# Design review: a minibinder against a Demequina HAD domain-containing protein

The target is a HAD domain-containing protein from Demequina.

Target sequence: MTGAAARPLLLLDFDGVLNIDASRGAYKKNPAVPRHWQQKLLHADGMAYRVRYSWEVVRRLNHMRVAYGFEWLWLTTWREHGPQTIRPALRTLDDGHIAWNASDGQGHRGYERDPNGAAKTAHVEWINGDEARPFVWIDDEAVRWFDPSRLRTPVEHLAVQTDPMWGLTNDDLDRVEEFFAAHPSHAGPGEQS

Starting binder: MEIIKFKNAVLYASADPEKKEFSFAALDKLGEPVRSMEFEDEDEYLEAKADAIEYVLEEDAKS

A model of the two together, with the target as the first chain:
Amino acid sequence: MTGAAARPLLLLDFDGVLNIDASRGAYKKNPAVPRHWQQKLLHADGMAYRVRYSWEVVRRLNHMRVAYGFEWLWLTTWREHGPQTIRPALRTLDDGHIAWNASDGQGHRGYERDPNGAAKTAHVEWINGDEARPFVWIDDEAVRWFDPSRLRTPVEHLAVQTDPMWGLTNDDLDRVEEFFAAHPSHAGPGEQS
Amino acid sequence: MEIIKFKNAVLYASADPEKKEFSFAALDKLGEPVRSMEFEDEDEYLEAKADAIEYVLEEDAKS
Repeated sequence: MTGAAARPLLLLDFDGVLNIDASRGAYKKNPAVPRHWQQKLLHADGMAYRVRYSWEVVRRLNHMRVAYGFEWLWLTTWREHGPQTIRPALRTLDDGHIAWNASDGQGHRGYERDPNGAAKTAHVEWINGDEARPFVWIDDEAVRWFDPSRLRTPVEHLAVQTDPMWGLTNDDLDRVEEFFAAHPSHAGPGEQS
Repeated sequence: MEIIKFKNAVLYASADPEKKEFSFAALDKLGEPVRSMEFEDEDEYLEAKADAIEYVLEEDAKS
């Protein structure tokens, strides 16, 4: 490579990654998982959603984004509705989201309809286009179907599959941080000079 | 509003059984949320609040 390295990318799911299934009692049984669990009632599209997450996880991801300069994009079946509510509620330092178009068949109340992660995988396969940006993809389901040989542009990457009961663990976060530390951005978050 | 002070944290709690609105927040000395939870069910709230108090006391014992 003759120029500055391309800015790394974090592709982050919400459900099963930050928003976990575990009841309050269940998460106390696994000391390897983060602490400081929060629970909120988030409102979107006239519905109330119970969200349970760890402030420790969010704070660590925010710190990594500031320290390493990667771009953080949501890749979630909730599309813009989820991320628009998630950022103000969880205080994430994300940069936006990956839009799903209507031709994907997921453009309304069918957010849970992404069989075998086909829509998410398609976005990951094409997201770099002609640019070889190193990336981390974190998802509780879709990453199991990821085939790196199908990437439009071969690039260094880390795919992390979470257990939706716990979401991101301390070991997962260590792996993610190690990846971004090995692929630093020379520009601050959201800028290149 | 209920306020419970600990060695290394403060817990704020609010309960309105008529509106089914229950919440508490335990904040550390830096103002960071150790636990912050909202409920519509009183029994769930009481159990989670007791658990948060236990957690804060365990953390106090480490310092």

All structures and outcomes here are computed predictions, not laboratory measurements.

## Step 1: Phe39→Gln

The Phe39→Gln variant's predicted engagement with the target fades, so the starting design remains the baseline. Binder Phe39 sits in the fourth strand and only grazes target Gln39, yet with glutamine there the binder has no reliable modelled placement. So slight a contact does not explain the loss. The ring may support the binder's own fold, a job that a polar amide would do poorly.

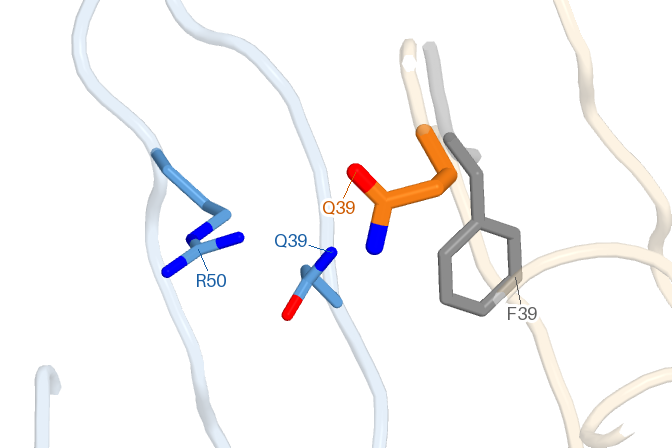
Phe39→Gln near target Gln39 and Arg50, with the old side chain gray, the new one orange and target residues blue. Here and below, any dashes link polar atoms that lie close in one sampled model; the description keeps to bonds found in a majority of the models.

## Step 2: Met37→Glu

Against the baseline, Met37→Glu likely wins on binding, and it is carried forward. Binder Met37, also in the fourth strand, lies against target Trp37 and Gln39. Glutamate keeps that packing and adds a salt bridge to target Arg24, which gives up its contacts with binder Glu47 and Ala48. Binder Arg35 also settles against target Trp37. Glutamate probably suits this site because its methylene groups can pack while its carboxylate meets the arginine.

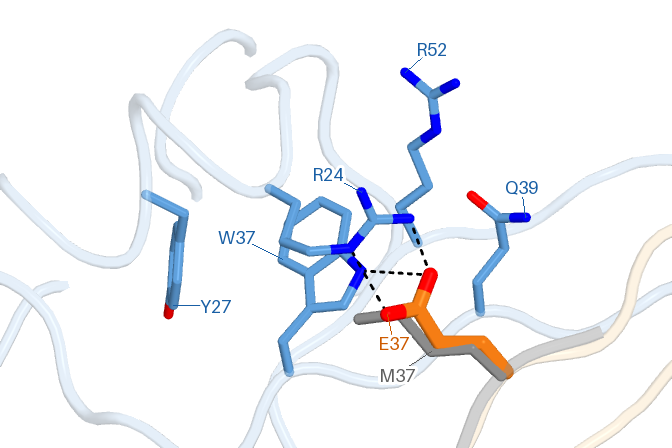
Met37→Glu with target Arg24, Tyr27, Trp37, Gln39 and Arg52.

## Step 3: Glu21→Phe and Glu37→Tyr

If Glu21→Phe and Glu37→Tyr go ahead, the baseline is expected to be much the better binder, so neither is kept. The variant finds no dependable docking position. Binder Glu21, in the third strand, has no persistent target contact to lose. Tyrosine at binder position 37 removes the charge that pairs with target Arg24 and adds a bulky ring. That is the more obvious suspect, although an effect of Phe21 on the binder's fold cannot be excluded.

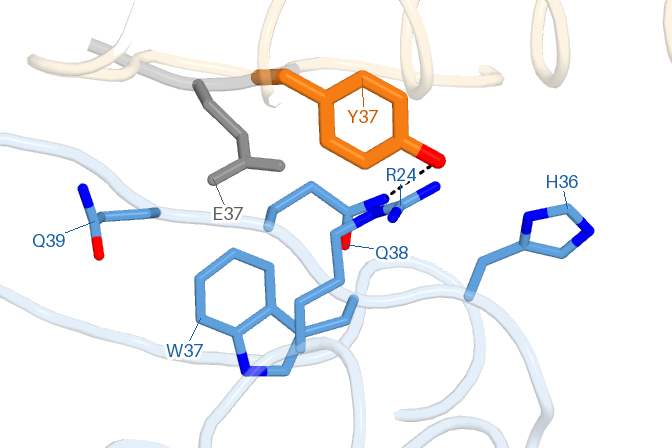
Glu37→Tyr with target Arg24, His36, Trp37, Gln38 and Gln39.

## Step 4: Ala15→Pro and Glu32→Asp

Taken together, Ala15→Pro and Glu32→Asp help predicted binding, and both join the baseline. Binder position 15, in the second strand, makes no lasting target contact as either residue. In the loop before the fourth strand, binder Glu32 hydrogen-bonds to target Trp55 and pairs with target Arg59. The shorter aspartate instead packs against that tryptophan and pairs with target Arg91.

Nearby, the backbone of binder Val34 gains a hydrogen bond to target His36, and binder Arg35 gains one to the backbone of target Trp37. Binder Tyr55 shifts its hydrogen bond from target Arg35 to His36. The shorter acid may let the strand seat more closely, but proline could also be reshaping the binder, so the credit stays shared.

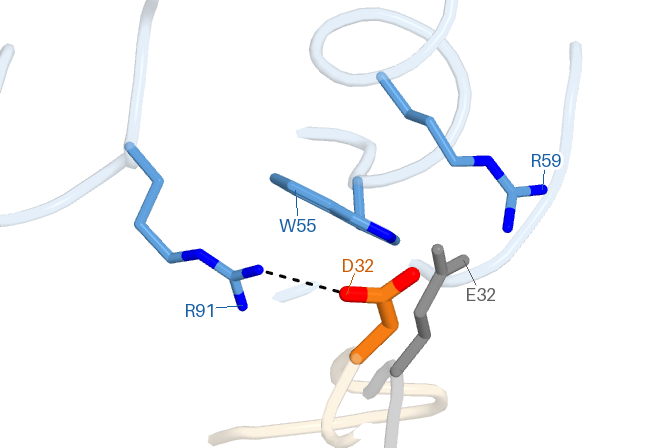
Glu32→Asp with target Trp55, Arg59 and Arg91.

## Step 5: Glu37→Met and Glu59→Ser

The mutant with Glu37→Met and Glu59→Ser should bind far less avidly than the baseline, and it is set aside. Methionine at binder position 37 still lies against target Trp37 and Gln39, but target Arg24 returns to binder Glu47 and leaves binder Arg35. In the binder's helix, Ser59 is too short and neutral to keep the salt bridge that Glu59 makes with target Arg35. Each edit removes an acid facing an arginine. Step 2 suggests that the reversal at position 37 accounts for at least part of the loss.

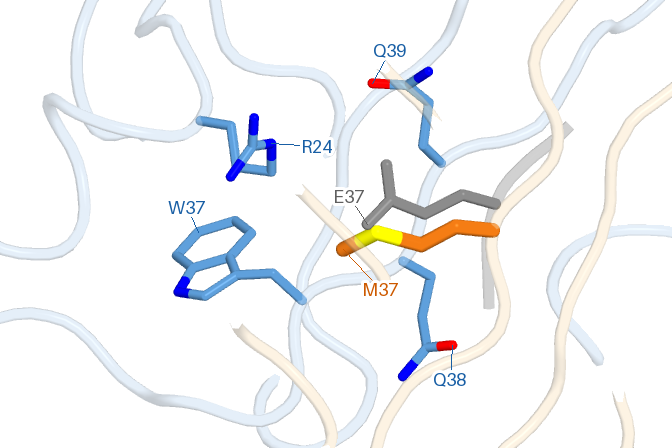
Glu37→Met with target Arg24, Trp37, Gln38 and Gln39.

## Step 6: Arg35→Tyr and Ala48→Arg

With Arg35→Tyr and Ala48→Arg, predicted binding comes out about equal to the baseline's, and the baseline stays. Binder Arg35, in the fourth strand, packs against target Arg24 and Trp37 despite sharing the arginine's charge. Tyrosine preserves this packing and hydrogen-bonds to target Arg24, though the bond to the target Trp37 backbone goes. In the helix, binder Ala48 only brushes target Arg24, whereas Arg48 puts a like charge beside it.

Elsewhere, binder Glu58 gains a salt bridge to target Lys28, while binder Asp32 loses its hold on target Trp55 and Arg91. Gains and losses may cancel, so neither edit is shown to be neutral alone.

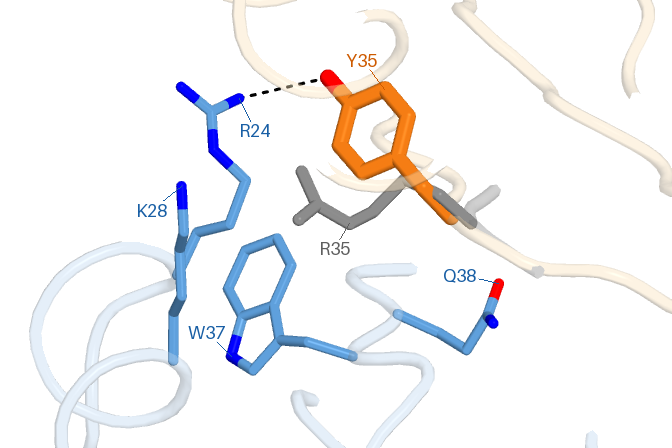
Arg35→Tyr with target Arg24, Lys28, Trp37 and Gln38.

## Step 7: Val34→Thr and Ala48→Tyr

With Val34→Thr and Ala48→Tyr, the variant's engagement with the target likely fades sharply, and both edits are dropped. Its position on the target becomes uncertain. Binder Val34, in the fourth strand, packs on target His36 and bonds to it through the backbone. Threonine keeps the branched shape but makes it more polar. Tyrosine at binder position 48 might crowd target Arg24, although the large Arg48 is accommodated in step 6, so size alone is a weak explanation.

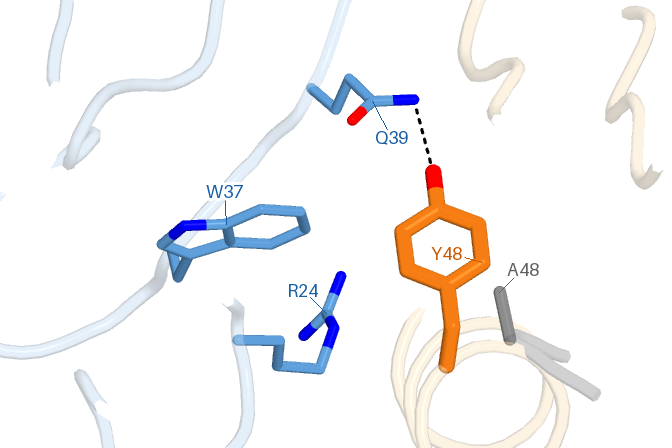
Ala48→Tyr with target Arg24, Trp37 and Gln39.

## Step 8: Glu37→Leu and Phe39→Thr

Against the baseline, Glu37→Leu with Phe39→Thr likely loses heavily on binding, and the pair is not kept. Binder Leu37 packs on target Trp37 and Gln39 but offers no charge, and target Arg24 again turns to binder Glu47 and Ala48. Binder Val34 also loses its backbone bond to target His36. Binder Thr39, like the phenylalanine, makes only glancing contact. The result suggests that packing alone is insufficient at position 37, though removing the Phe39 ring may add its own cost.

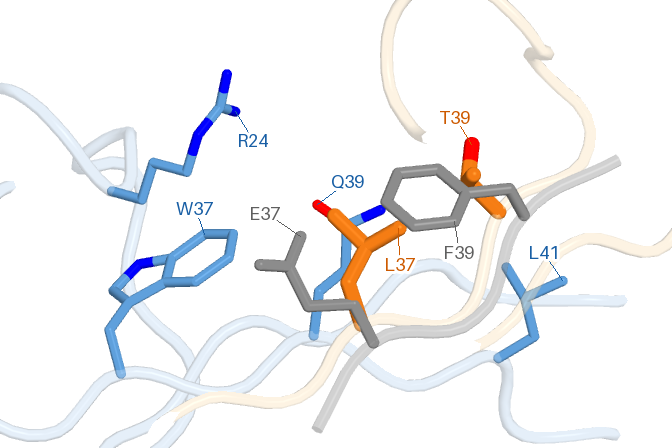
Glu37→Leu and Phe39→Thr with target Arg24, Trp37, Gln39 and Leu41.

## Step 9: Leu11→Met and Lys29→Glu

If Leu11→Met and Lys29→Glu go ahead, the baseline is predicted to be outperformed as a binder, so both are adopted. Neither binder position 11, in the second strand, nor position 29, in a loop, touches the target consistently before or after. Binder Tyr55 gains packing on target Lys28, and binder Val34 loses packing on target His36. These shifts do not clearly explain the gain. A more negative binder may suit this arginine-rich surface, or methionine may adjust the fold, but the effects are not separated.

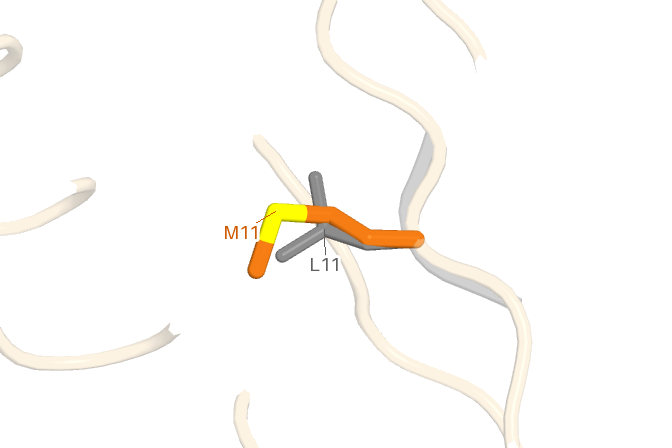
Leu11→Met, with no target residue close enough to be drawn.

## Step 10: Arg35→Leu and Glu44→Trp

Consider Arg35→Leu with Glu44→Trp. The pair badly hurts predicted binding, and the baseline stands. No trustworthy arrangement of the complex emerges. Leucine at binder position 35 removes the charge conflict with target Arg24, but it lacks both the flat face and the hydrogen-bonding groups of arginine or tyrosine. Binder Glu44, in the helix, has no stable target contact in the baseline, and tryptophan there adds bulk and removes a negative charge. Either edit could be responsible.

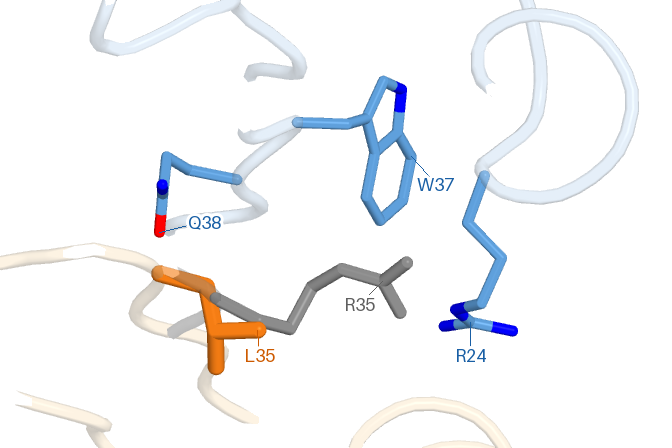
Arg35→Leu, laid onto the earlier design's pose, with target Arg24, Trp37 and Gln38.

## Step 11: Asp32→Trp and Pro33→Tyr

The mutant with Asp32→Trp and Pro33→Tyr should bind much less avidly than the baseline, and it goes no further. It cannot be placed on the target with confidence. In the baseline, binder Asp32 pairs with target Arg91, while binder Pro33 nestles against target Gln38 and Trp55 and bonds to Gln38 through its backbone. The aromatic replacements remove both the charge and proline's rigidity, and are probably too bulky for this closely fitted loop.

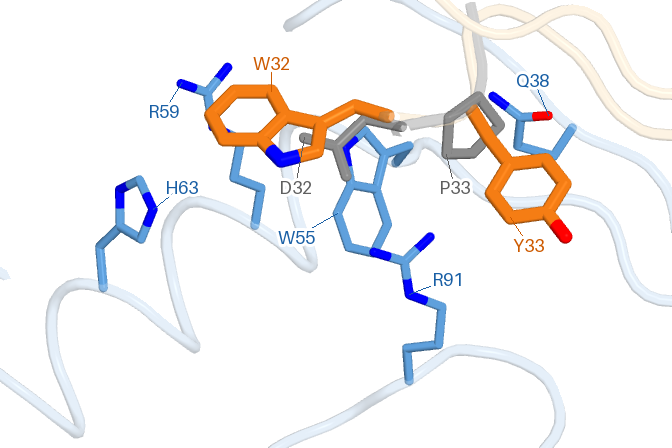
Asp32→Trp and Pro33→Tyr, laid onto the earlier design's pose, with target Gln38, Trp55, Arg59, His63 and Arg91.

## Step 12: Arg35→Glu

With Arg35→Glu, modelled binding comes out far weaker than for the baseline, so arginine stays. Binder Glu35 forms salt bridges with target Arg24 and Lys28 and still touches target Trp37. However, it no longer packs on target Arg24 or bonds to the target Trp37 backbone. Binder Val34 and Tyr55 also lose hydrogen bonds to target His36, and binder Asp51 loses its packing on target Arg24.

New contacts appear, including a backbone bond between binder Ser36 and target Trp37, but evidently do not compensate. Since tyrosine is tolerated in step 6, a flat group lying against target Arg24 and Trp37 may matter more here than opposite charge.

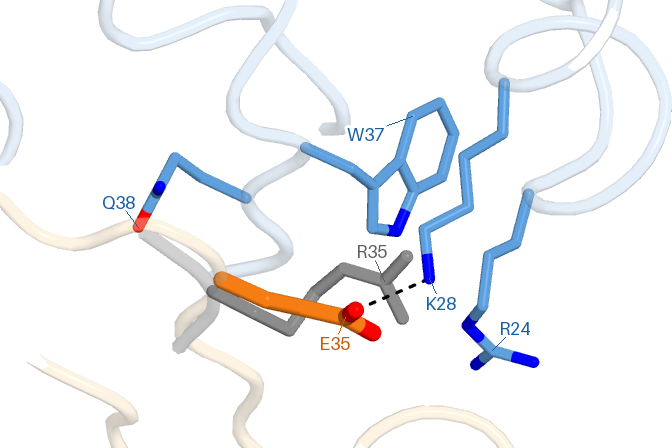
Arg35→Glu with target Arg24, Lys28, Trp37 and Gln38.

## Step 13: Glu58→His

The Glu58→His variant's engagement with the target likely weakens, and the baseline keeps glutamate. Binder Glu58, late in the helix, forms a salt bridge with target Lys28. Histidine, mostly uncharged at neutral pH, makes no sustained target contact. Binder Val34 regains its packing on target His36, but apparently this does not offset the missing charge pair. Because the edit is made alone, it is good evidence for an acid here.

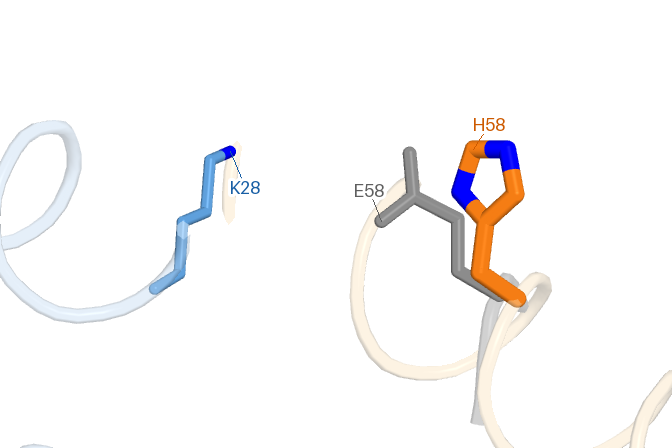
Glu58→His with target Lys28.

## Step 14: Val34→Leu and Glu59→Arg

Against the baseline, Val34→Leu with Glu59→Arg likely loses on binding by a wide margin, and neither is retained. Binder Leu34 only skims target His36, Trp37 and Gln38, without valine's backbone bond to His36. Binder Arg59 gives up the glutamate's salt bridge to target Arg35 and its packing on target His36. The hydrogen bonds from binder Arg35 to the target Trp37 backbone and from binder Ser36 to target Gln38 also go. Leucine's weaker strand preference and the reversed charge could both contribute.

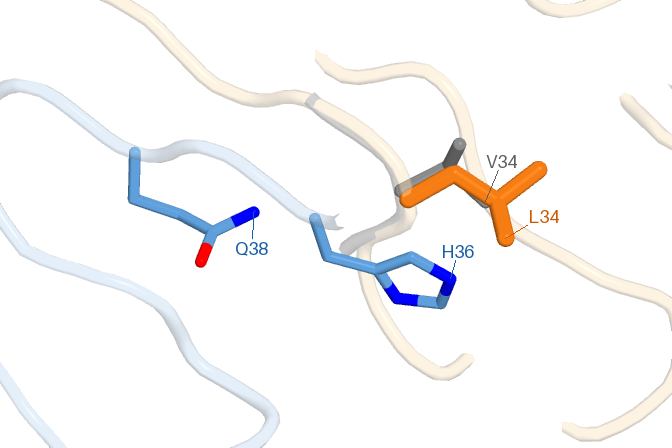
Val34→Leu with target His36 and Gln38.

## Step 15: Phe39→Gln and Ala48→Glu

If Phe39→Gln and Ala48→Glu go ahead, the baseline is expected to remain by far the better binder, so both are left out. The variant has no well-defined binding position. Binder Phe39 only lightly touches target Arg24, Gln39 and Leu41, and binder Ala48 is just within reach of target Arg24. A glutamate might seem a natural partner for that arginine, but it does not rescue the design. Phe39→Gln alone unsettles the complex in step 1, so Glu48 cannot be judged separately.

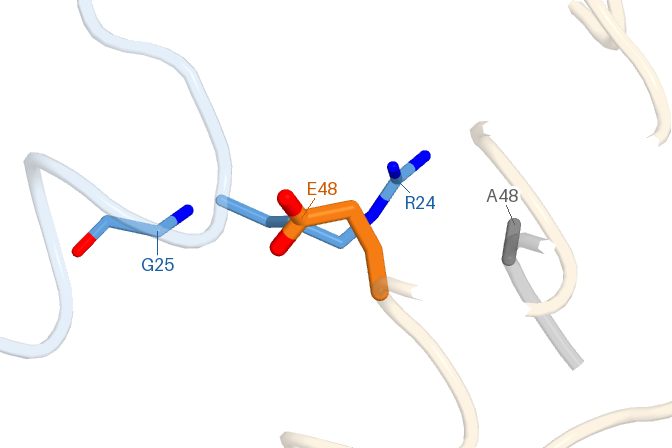
Ala48→Glu, laid onto the earlier design's pose, with target Arg24 and Gly25.

## The final design

The best design is the baseline from step 9, carrying Leu11→Met, Ala15→Pro, Lys29→Glu, Glu32→Asp and Met37→Glu. It is predicted to bind far better than the starting design, with a confidently modelled interface.

Final binder: MEIIKFKNAVMYASPDPEKKEFSFAALDELGDPVRSEEFEDEDEYLEAKADAIEYVLEEDAKS

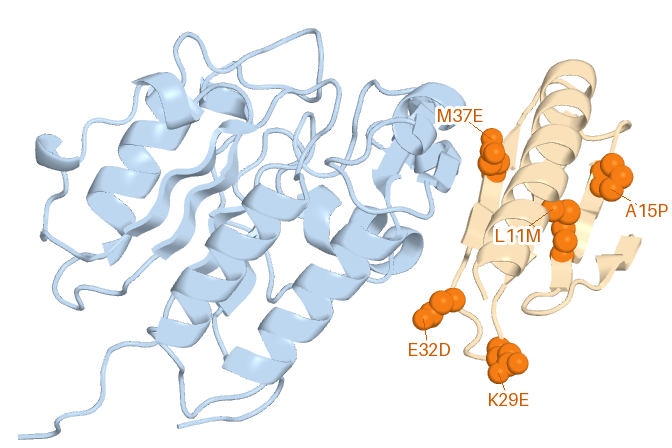
The whole final complex, with the target pale blue, the binder pale orange and side chains that differ from the start shown as orange spheres.

## What this target wants

The predictions favor a binder strand running along target residues 37 to 41, with binder Ser36 and Glu38 pairing backbone to backbone with target Gln39. Binder Glu38 and Glu40 cover target Leu41, and binder Tyr55 packs on target Lys28 and His36. These residues are not varied, so their roles rest on modelled contacts alone.

Around that strand, the predictions favor well-placed acids. The clearest cases are binder Glu37, facing target Arg24, and binder Glu58, facing target Lys28. Binder Asp32 with target Arg91 and binder Glu59 with target Arg35 are supported only by paired edits. Binder position 35 appears to need a flat, hydrogen-bonding side chain: arginine, or possibly tyrosine. Binder Pro33, Val34 and Phe39 are best retained, the last perhaps for the fold.

The predictions argue against uncharged residues at binder position 37, bulky aromatics in the loop at 32 and 33, and small or polar replacements for Phe39. They also warn against adding an acid wherever the target is positive, since binder Glu35 gains salt bridges yet is predicted to bind far more weakly.